# Mutations in a minibinder designed against ThiS

The target was the sulfur carrier protein ThiS from Bacillaceae.

Target sequence: MMIHVNGCQTNVPSDVRTMEQLMHYYELQAKSMIVELNKAIVNKDKYASTSLQNGDCIEFVHFVGGG

Starting binder sequence: SNNSFAHEATAGEAFELLARKFVPDPAKGMEIVDQIISFLDNKKYDEGVAYIEEQFKLAPEQASILLNVFDEIVEMRQ

Backbone model:
Amino acid sequence: MMIHVNGCQTNVPSDVRTMEQLMHYYELQAKSMIVELNKAIVNKDKYASTSLQNGDCIEFVHFVGGG
Amino acid sequence: SNNSFAHEATAGEAFELLARKFVPDPAKGMEIVDQIISFLDNKKYDEGVAYIEEQFKLAPEQASILLNVFDEIVEMRQ
């Protein structure tokens, strides 16, 4: 499946089908995140039920203290 | 700095990123963020949700999600 992550086109394995699985694939599951799917903010309670489709645009922002 | 597939942002940058999605004028966007932070600092969560609904033109569920995101960013600053 081909998607865009932070402006970069990428192919993900066929067993990556939800936002939760995508975050696990990138090892982001423990981070403080803003997650957008096609310009809409995705609630962390919905990551497991948010299906990905070919051509989806995802933005991941990891925010950190110190600023 | 970057995590392979995530933008890394300071708290201030994260607030700006969120505000600009909804409000074209950066100065106005940051005024709204400052008010949201004030609601969070005073534990006025229902007021914060309602303010976001009005200012960002969001449904209550989306406004509640965004307030929680703002709260997480505020906690990271401390």
């Amino acid at each position: 499946m081909m998607i865009h992550v932070n402006g970069c086109q990428t192919n993900v394995p066929s067993d990556v089908r939800t936002m939760e699985q995508l975050m696990h694939y990138y090892e982001l599951q423990a981070k403080s995140m803003i997650v957008e799917l096609n310009k809409a903010i995705v609630n962390k309670d919905k990551y497991a039920s948010t299906s990905l489709q070919n051509g989806d645009c995802i933005e991941f922002v990891h925010f950190v203290g110190g600023g | 700095s970057n995590n392979s597939f995530a933008h890394e942002a300071t708290a201030g940058e994260a607030f700006e990123l969120l505000a600009r999605k909804f409000v074209p004028d950066p100065a106005k966007g940051m005024e709204i963020v400052d008010q949201i932070i004030s609601f969070l600092d005073n534990k006025k969560y229902d007021e914060g949700v309602a303010y976001i609904e009005e200012q960002f033109k969001l449904a209550p569920e989306q406004a509640s999600i965004l307030l929680n995101v703002f709260d997480e960013i505020v906690e990271m600053r401390q």

Every structure and binding outcome described here came from computation rather than experiment.

## Round 1. A9N/L17S/F22M/M76Y

The A9N/L17S/F22M/M76Y variant was predicted to bind the target worse and was dropped. Its mutations lay in the binder's strand (position 9), helix 1 (17 and 22) and helix 4 (76). Neither it nor the parent, the starting design, could be placed reliably on ThiS, so contacts offered no explanation.

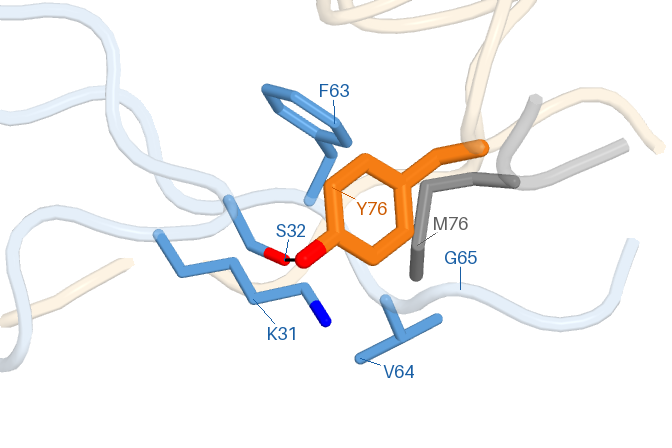
Binder mutation M76Y with target Lys31, Ser32 and Phe63 to Gly65, showing the old side chain in gray, the new one in orange and target residues in blue. The close-ups each come from a single predicted structure, whose polar contacts are dashed; the text counts only contacts that most of the models share.

## Round 2. L18M/I65H/L66K/M76R

The L18M/I65H/L66K/M76R variant's predicted affinity decreased. Three hydrophobic residues in binder helix 4 became polar or charged, alongside a conservative change in helix 1. Such substitutions can loosen a helical bundle, but with the binding mode unresolved this was only a possibility.

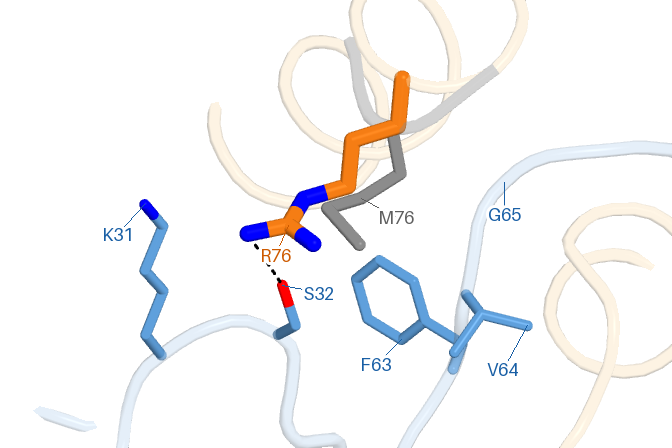
Binder mutation M76R with target Lys31, Ser32 and Phe63 to Gly65.

## Round 3. H7R/E8Q

In the binder's strand, H7R/E8Q left modelled binding about as it was. The pair added a positive charge and removed a negative one without producing a credible complex. The starting design remained the parent.

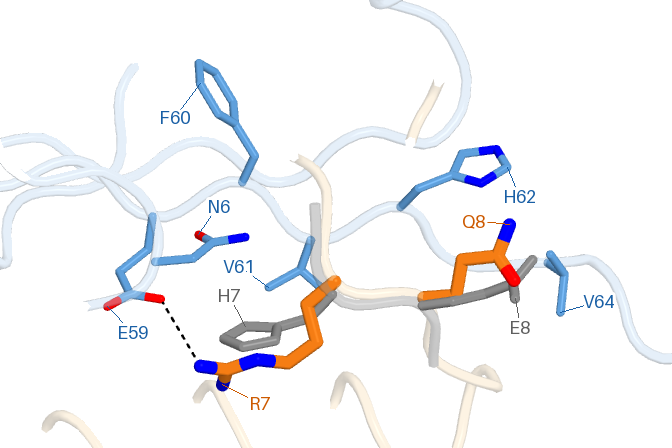
Binder mutations H7R/E8Q with target Asn6, Glu59 to His62 and Val64.

## Round 4. E8Y/A9Y

The E8Y/A9Y variant brought neither gain nor loss in predicted binding and was set aside. Adjacent tyrosines gave the binder's strand more aromatic surface, yet its placement on the target stayed uncertain.

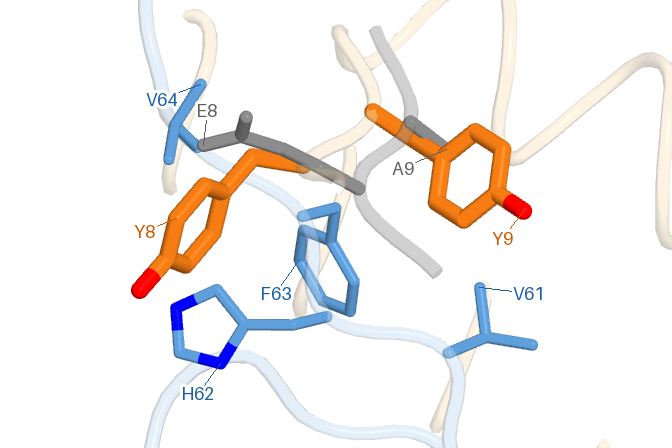
Binder mutations E8Y/A9Y with target Val61 to Val64.

## Round 5. L66F/M76S

The L66F/M76S variant's computed affinity fell. Both mutations were in binder helix 4, one adding an aromatic ring and the other replacing a long, flexible side chain with a short, polar one. There was again no dependable interface from which to read a cause.

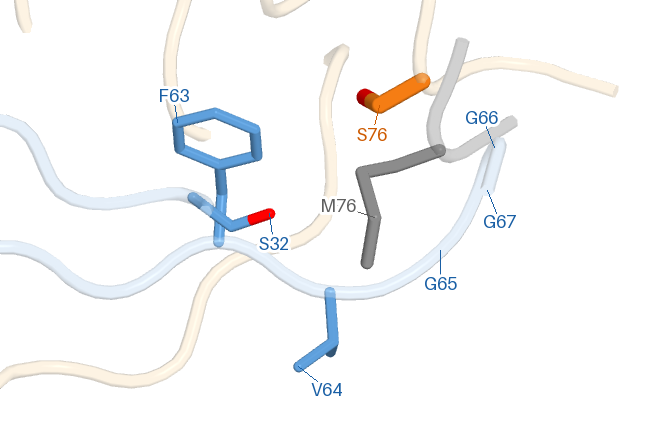
Binder mutation M76S with target Ser32 and Phe63 to Gly67.

## Round 6. K21L/E61A/I65L/E72Q

Introduced into binder helices 1 and 4, K21L/E61A/I65L/E72Q weakened predicted binding. The set removed three charged side chains and exchanged isoleucine for its isomer. No defined complex emerged, and the loss could not be assigned to any one mutation.

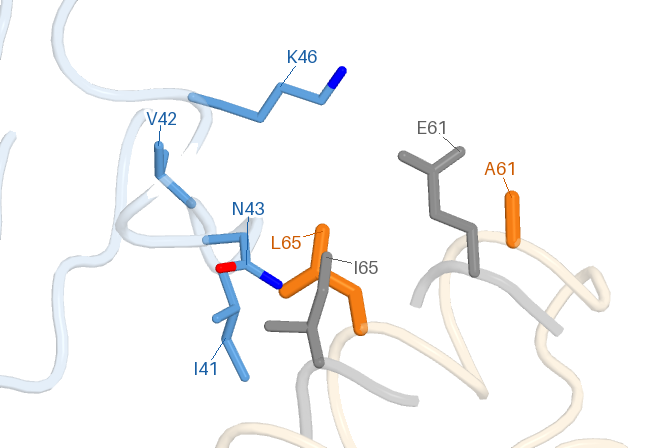
Binder mutations E61A/I65L with target Ile41, Val42, Asn43 and Lys46.

## Round 7. E8Q/A14Y/L18Q/E61I

The E8Q/A14Y/L18Q/E61I variant was expected to bind worse and was discarded. Binder helix 1 gained a bulky ring at position 14 and a polar group at 18, while the strand and helix 4 each lost an acid. The docking remained too uncertain to explain the result.

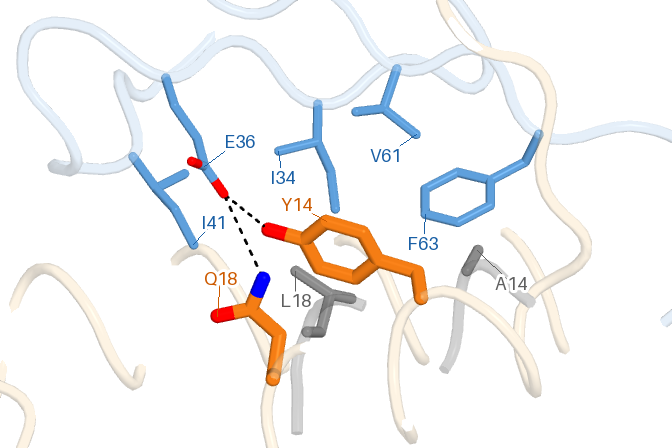
Binder mutations A14Y/L18Q with target Ile34, Glu36, Ile41, Val61 and Phe63.

## Round 8. H7Y/E8I/Q62N/E72D

The H7Y/E8I/Q62N/E72D variant's predicted affinity was roughly maintained. Making the binder's strand more hydrophobic and shortening two polar side chains in helix 4 did not settle the binding mode. The parent was unchanged.

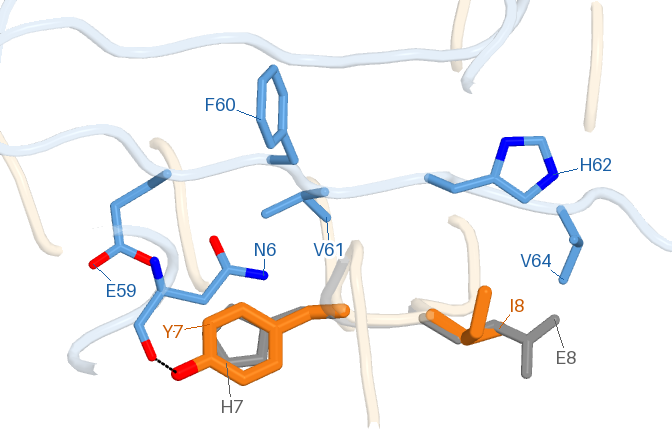
Binder mutations H7Y/E8I with target Asn6, Glu59 to His62 and Val64.

## Round 9. H7R/N42H/L58D/M76Q

In the binder, H7R/N42H/L58D/M76Q greatly strengthened predicted binding, and all four mutations were carried forward. A defined interface now appeared. Binder Arg7 formed a salt bridge with target Glu59 and rested against Val61, while its backbone hydrogen-bonded to that of target Phe60 and His62, as in paired β-strands. In binder helix 4, Gln76 lay against target Val64 and hydrogen-bonded to Ser32 and the backbone of Phe63 and Gly65.

A glutamine amide can both donate and accept hydrogen bonds, which plausibly suited this exposed target backbone better than methionine did. H7R had brought no predicted gain alongside E8Q in round 3, but no mutation was isolated here. Binder His42 (helix 2) and Asp58 (a loop) made no lasting target contact, although they might have acted through the fold.

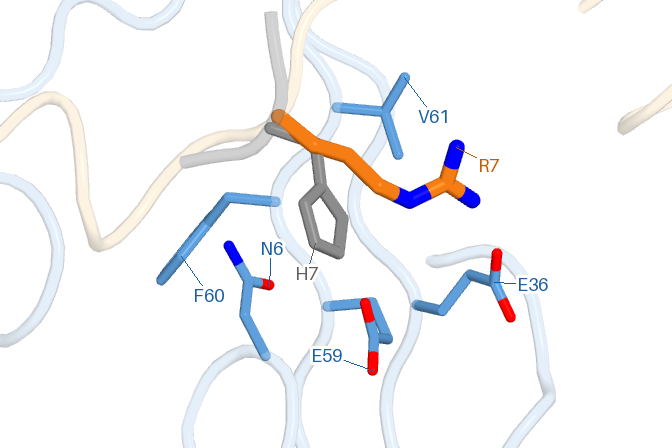
Binder mutation H7R with target Asn6, Glu36 and Glu59 to Val61.

## Round 10. A11L/K21A

The A11L/K21A variant was predicted to bind worse than the new parent and was dropped. In helix 1, binder Lys21 had formed a salt bridge with target Glu36 and a hydrogen bond to the backbone of Lys39. Alanine kept only the contact with target Ile41. Binder Leu11 preserved a backbone hydrogen bond to target Val64 and reached Gly65, while binder Arg77 lost touch with that glycine. Either the missing polar contacts or crowding by leucine near the target's tail could have contributed.

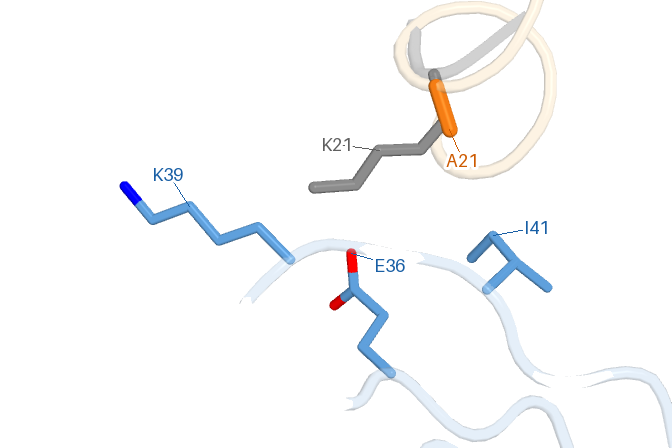
Binder mutation K21A with target Glu36, Lys39 and Ile41.

## Round 11. K21S/E75D

The K21S/E75D variant's modelled affinity held about steady, and the parent was retained. Binder Ser21, like alanine, touched target Ile41 but lost the links to Glu36 and Lys39. In helix 4, the shorter Asp75 gave up the salt bridge that Glu75 had made with target Lys31, while binder Arg77 gained a hydrogen bond to the backbone of target Gly66.

Both salt bridges therefore seemed dispensable, unless the new bond compensated. This also cast doubt on the loss of Lys21 as the sole cause of the decline in round 10.

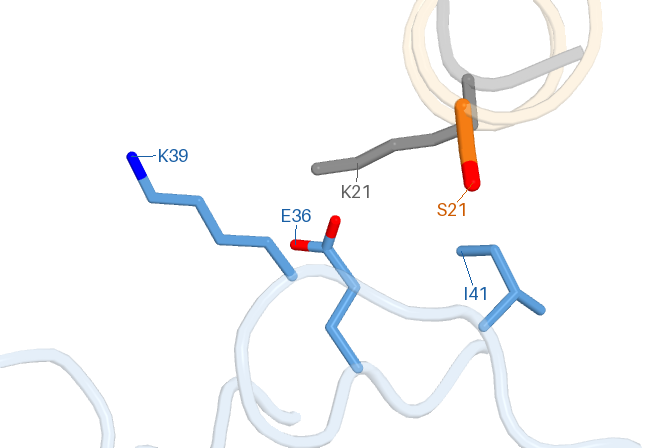
Binder mutation K21S with target Glu36, Lys39 and Ile41.

## Round 12. F5L/R7H/A19G/L67I

In the binder, F5L/R7H/A19G/L67I left predicted binding essentially as it was and was not adopted. Binder Leu5, in the N-terminal loop, kept contact with target Tyr26 and a backbone hydrogen bond to Asn6, but no longer reached Val5. Binder His7 replaced the salt bridge to target Glu59 with a hydrogen bond, touched Asn6 and Val61, and preserved the backbone pairing with Phe60 and His62. Binder positions 19 and 67 had no persistent target contact before or after.

Restoring histidine at little apparent cost suggested that the strand pairing mattered more than a positive charge at position 7.

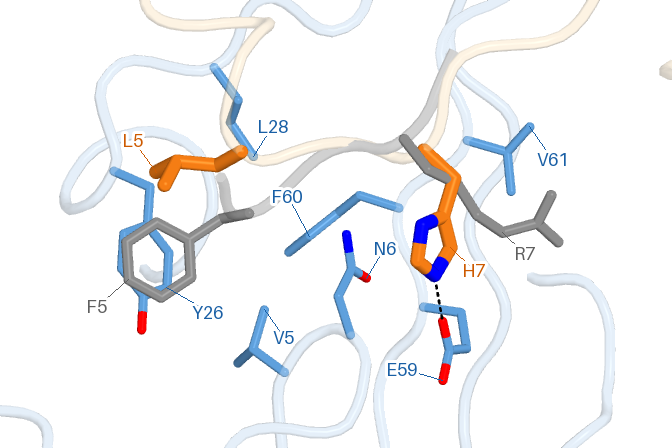
Binder mutations F5L/R7H with target Val5, Asn6, Tyr26, Leu28 and Glu59 to Val61.

## Round 13. E8Q/E72D

The E8Q/E72D variant was predicted to bind better and became the parent. Binder Glu8 had only grazed target His62 and Val64, whereas Gln8 lay against His62 and hydrogen-bonded to it. In helix 4, shortening Glu72 to aspartate switched its salt bridge from target Lys44 to Lys31. It lost a hydrogen bond to the side chain of target Ser32, but kept one to that residue's backbone and stayed against Phe63.

Elsewhere, binder Ser1 met target Gln29, binder Asn2 formed a backbone hydrogen bond with target Glu27, and binder Arg7 lost its salt bridge to target Glu59. A closer fit along the strand and N-terminus may have explained the gain, although the two mutations were not separated. Each had appeared earlier in variants that did not improve, so any benefit probably depended on the surrounding sequence.

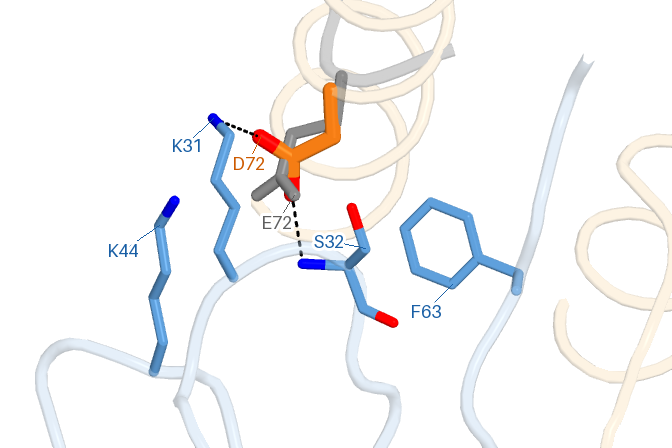
Binder mutation E72D with target Lys31, Ser32, Lys44 and Phe63.

## Round 14. F5L/R7E/V69R/Q76M

The F5L/R7E/V69R/Q76M variant's predicted affinity decreased sharply. Binder Glu7 kept its backbone pairing but placed a negative charge near target Glu59. In helix 4, Val69 had nestled against target Ile34 and Phe63. Arginine there lost Ile34 and, despite hydrogen-bonding to the backbone of target Met33, brought a positive charge close to Lys44. Binder Met76 still touched target Ser32 and Phe63 to Gly65, but without glutamine's hydrogen bonds.

Binder Leu5 lost target Leu28, and the contacts of binder Ser1 and Asn2 disappeared. New contacts from binder Leu17 to target Ile34 and from binder Asp72 to target Lys44 did not make up the difference. Since F5L had been tolerated in round 12, charge repulsion and the lost hydrogen bonds were the likelier causes.

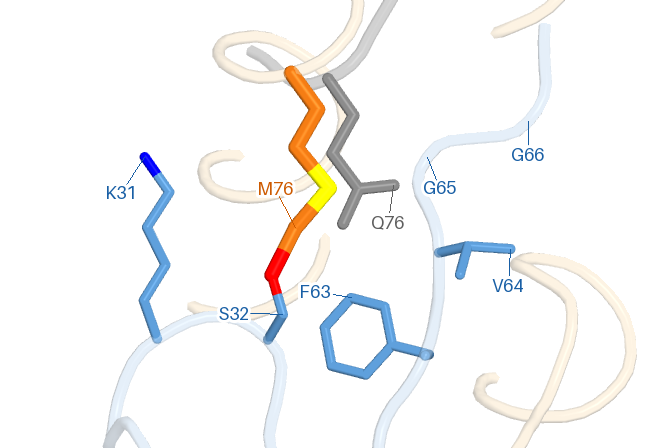
Binder mutation Q76M with target Lys31, Ser32 and Phe63 to Gly66.

## Round 15. N2E/K21P/D72A/Q76D

In the binder, N2E/K21P/D72A/Q76D greatly weakened modelled binding. Binder Glu2 no longer engaged target Glu27, perhaps through charge repulsion. Binder Pro21 lost all of lysine's target contacts and may have distorted helix 1, consistent with neighbouring Phe22 leaving target Ile41. Binder Ala6 also lost target Val61 and His62.

In helix 4, Ala72 retained only its contact with target Phe63, and Asp76 only a contact with target Gly65. Aspartate is shorter than glutamine and its charged side chain cannot donate hydrogen bonds, which probably made it a poor substitute. With so many regions disturbed, no single cause could be identified.

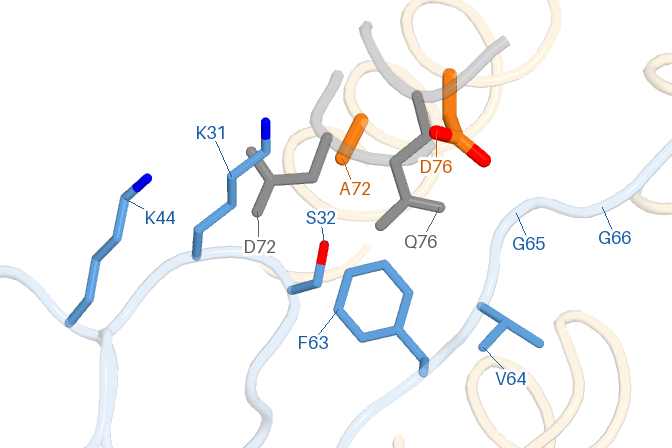
Binder mutations D72A/Q76D with target Lys31, Ser32, Lys44 and Phe63 to Gly66.

## Round 16. A6S/I65L

The A6S/I65L variant was expected to bind worse and was dropped. Binder Ala6, just before the strand, had fitted among target Met33, Phe60, Val61 and His62, whereas serine touched only Met33 and Phe60. In helix 4, Leu65 met target Ile41 and Asn43, as isoleucine had. Binder Arg7 regained its salt bridge to target Glu59 and binder Gln8 reached target Val64, but binder Ser1 and Asn2 lost their contacts.

The pattern suggested that a hydroxyl was ill suited to this largely nonpolar pocket, although an effect of I65L could not be excluded.

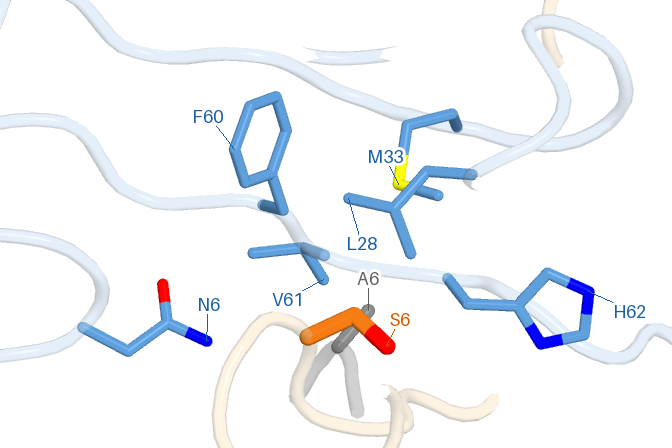
Binder mutation A6S with target Asn6, Leu28, Met33 and Phe60 to His62.

## The best design

The round 13 variant, carrying H7R/E8Q/N42H/L58D/E72D/M76Q, was the best overall. It was predicted to bind far better than the starting design, through a confidently modelled interface.

Final binder sequence: SNNSFARQATAGEAFELLARKFVPDPAKGMEIVDQIISFLDHKKYDEGVAYIEEQFKDAPEQASILLNVFDDIVEQRQ

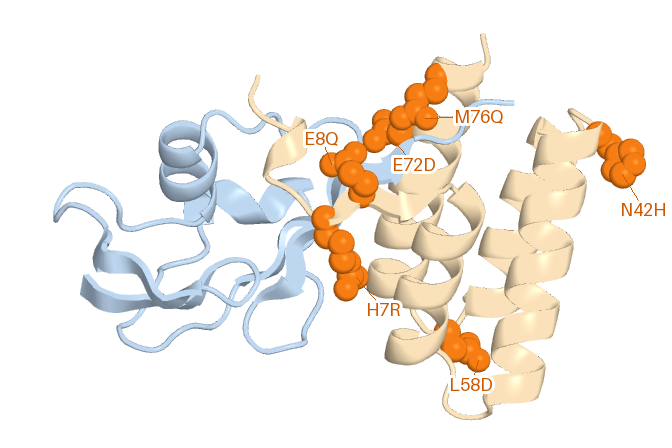
The whole final complex, with the target in pale blue, the binder in pale orange and the side chains that differ from the start as orange spheres.

## What the predictions favored against ThiS

The predictions favored a binder strand paired with target Phe60 to Val64 through the backbone of binder positions 7 and 9. Arginine or histidine served at position 7, and glutamine at 8 offered a hydrogen bond to target His62. Just ahead of the strand, the best design placed a small nonpolar residue at 6, against target Met33 and Phe60, and a larger hydrophobe at 5, against target Tyr26.

Binder Ala14, Leu17, Leu18, Phe22, Ile65, Val69 and Ile73 covered the hydrophobic target surface formed by Ile34, Ile41, Val61 and Phe63, although their contributions were not tested singly. Beside that patch, the models favored polar groups on helix 4: an acid at 72 near target Lys31 and Ser32, and glutamine at 76 to engage Ser32 and the backbone of the target's tail. The salt bridges from binder positions 7, 21 and 75 appeared less important.

Changes to avoid, each inferred from variants with several mutations, were an acid at binder position 7 near target Glu59, a positive charge at 69 near target Lys44, proline within helix 1, a hydroxyl at 6, and loss of the hydrogen-bonding side chains at 72 and 76.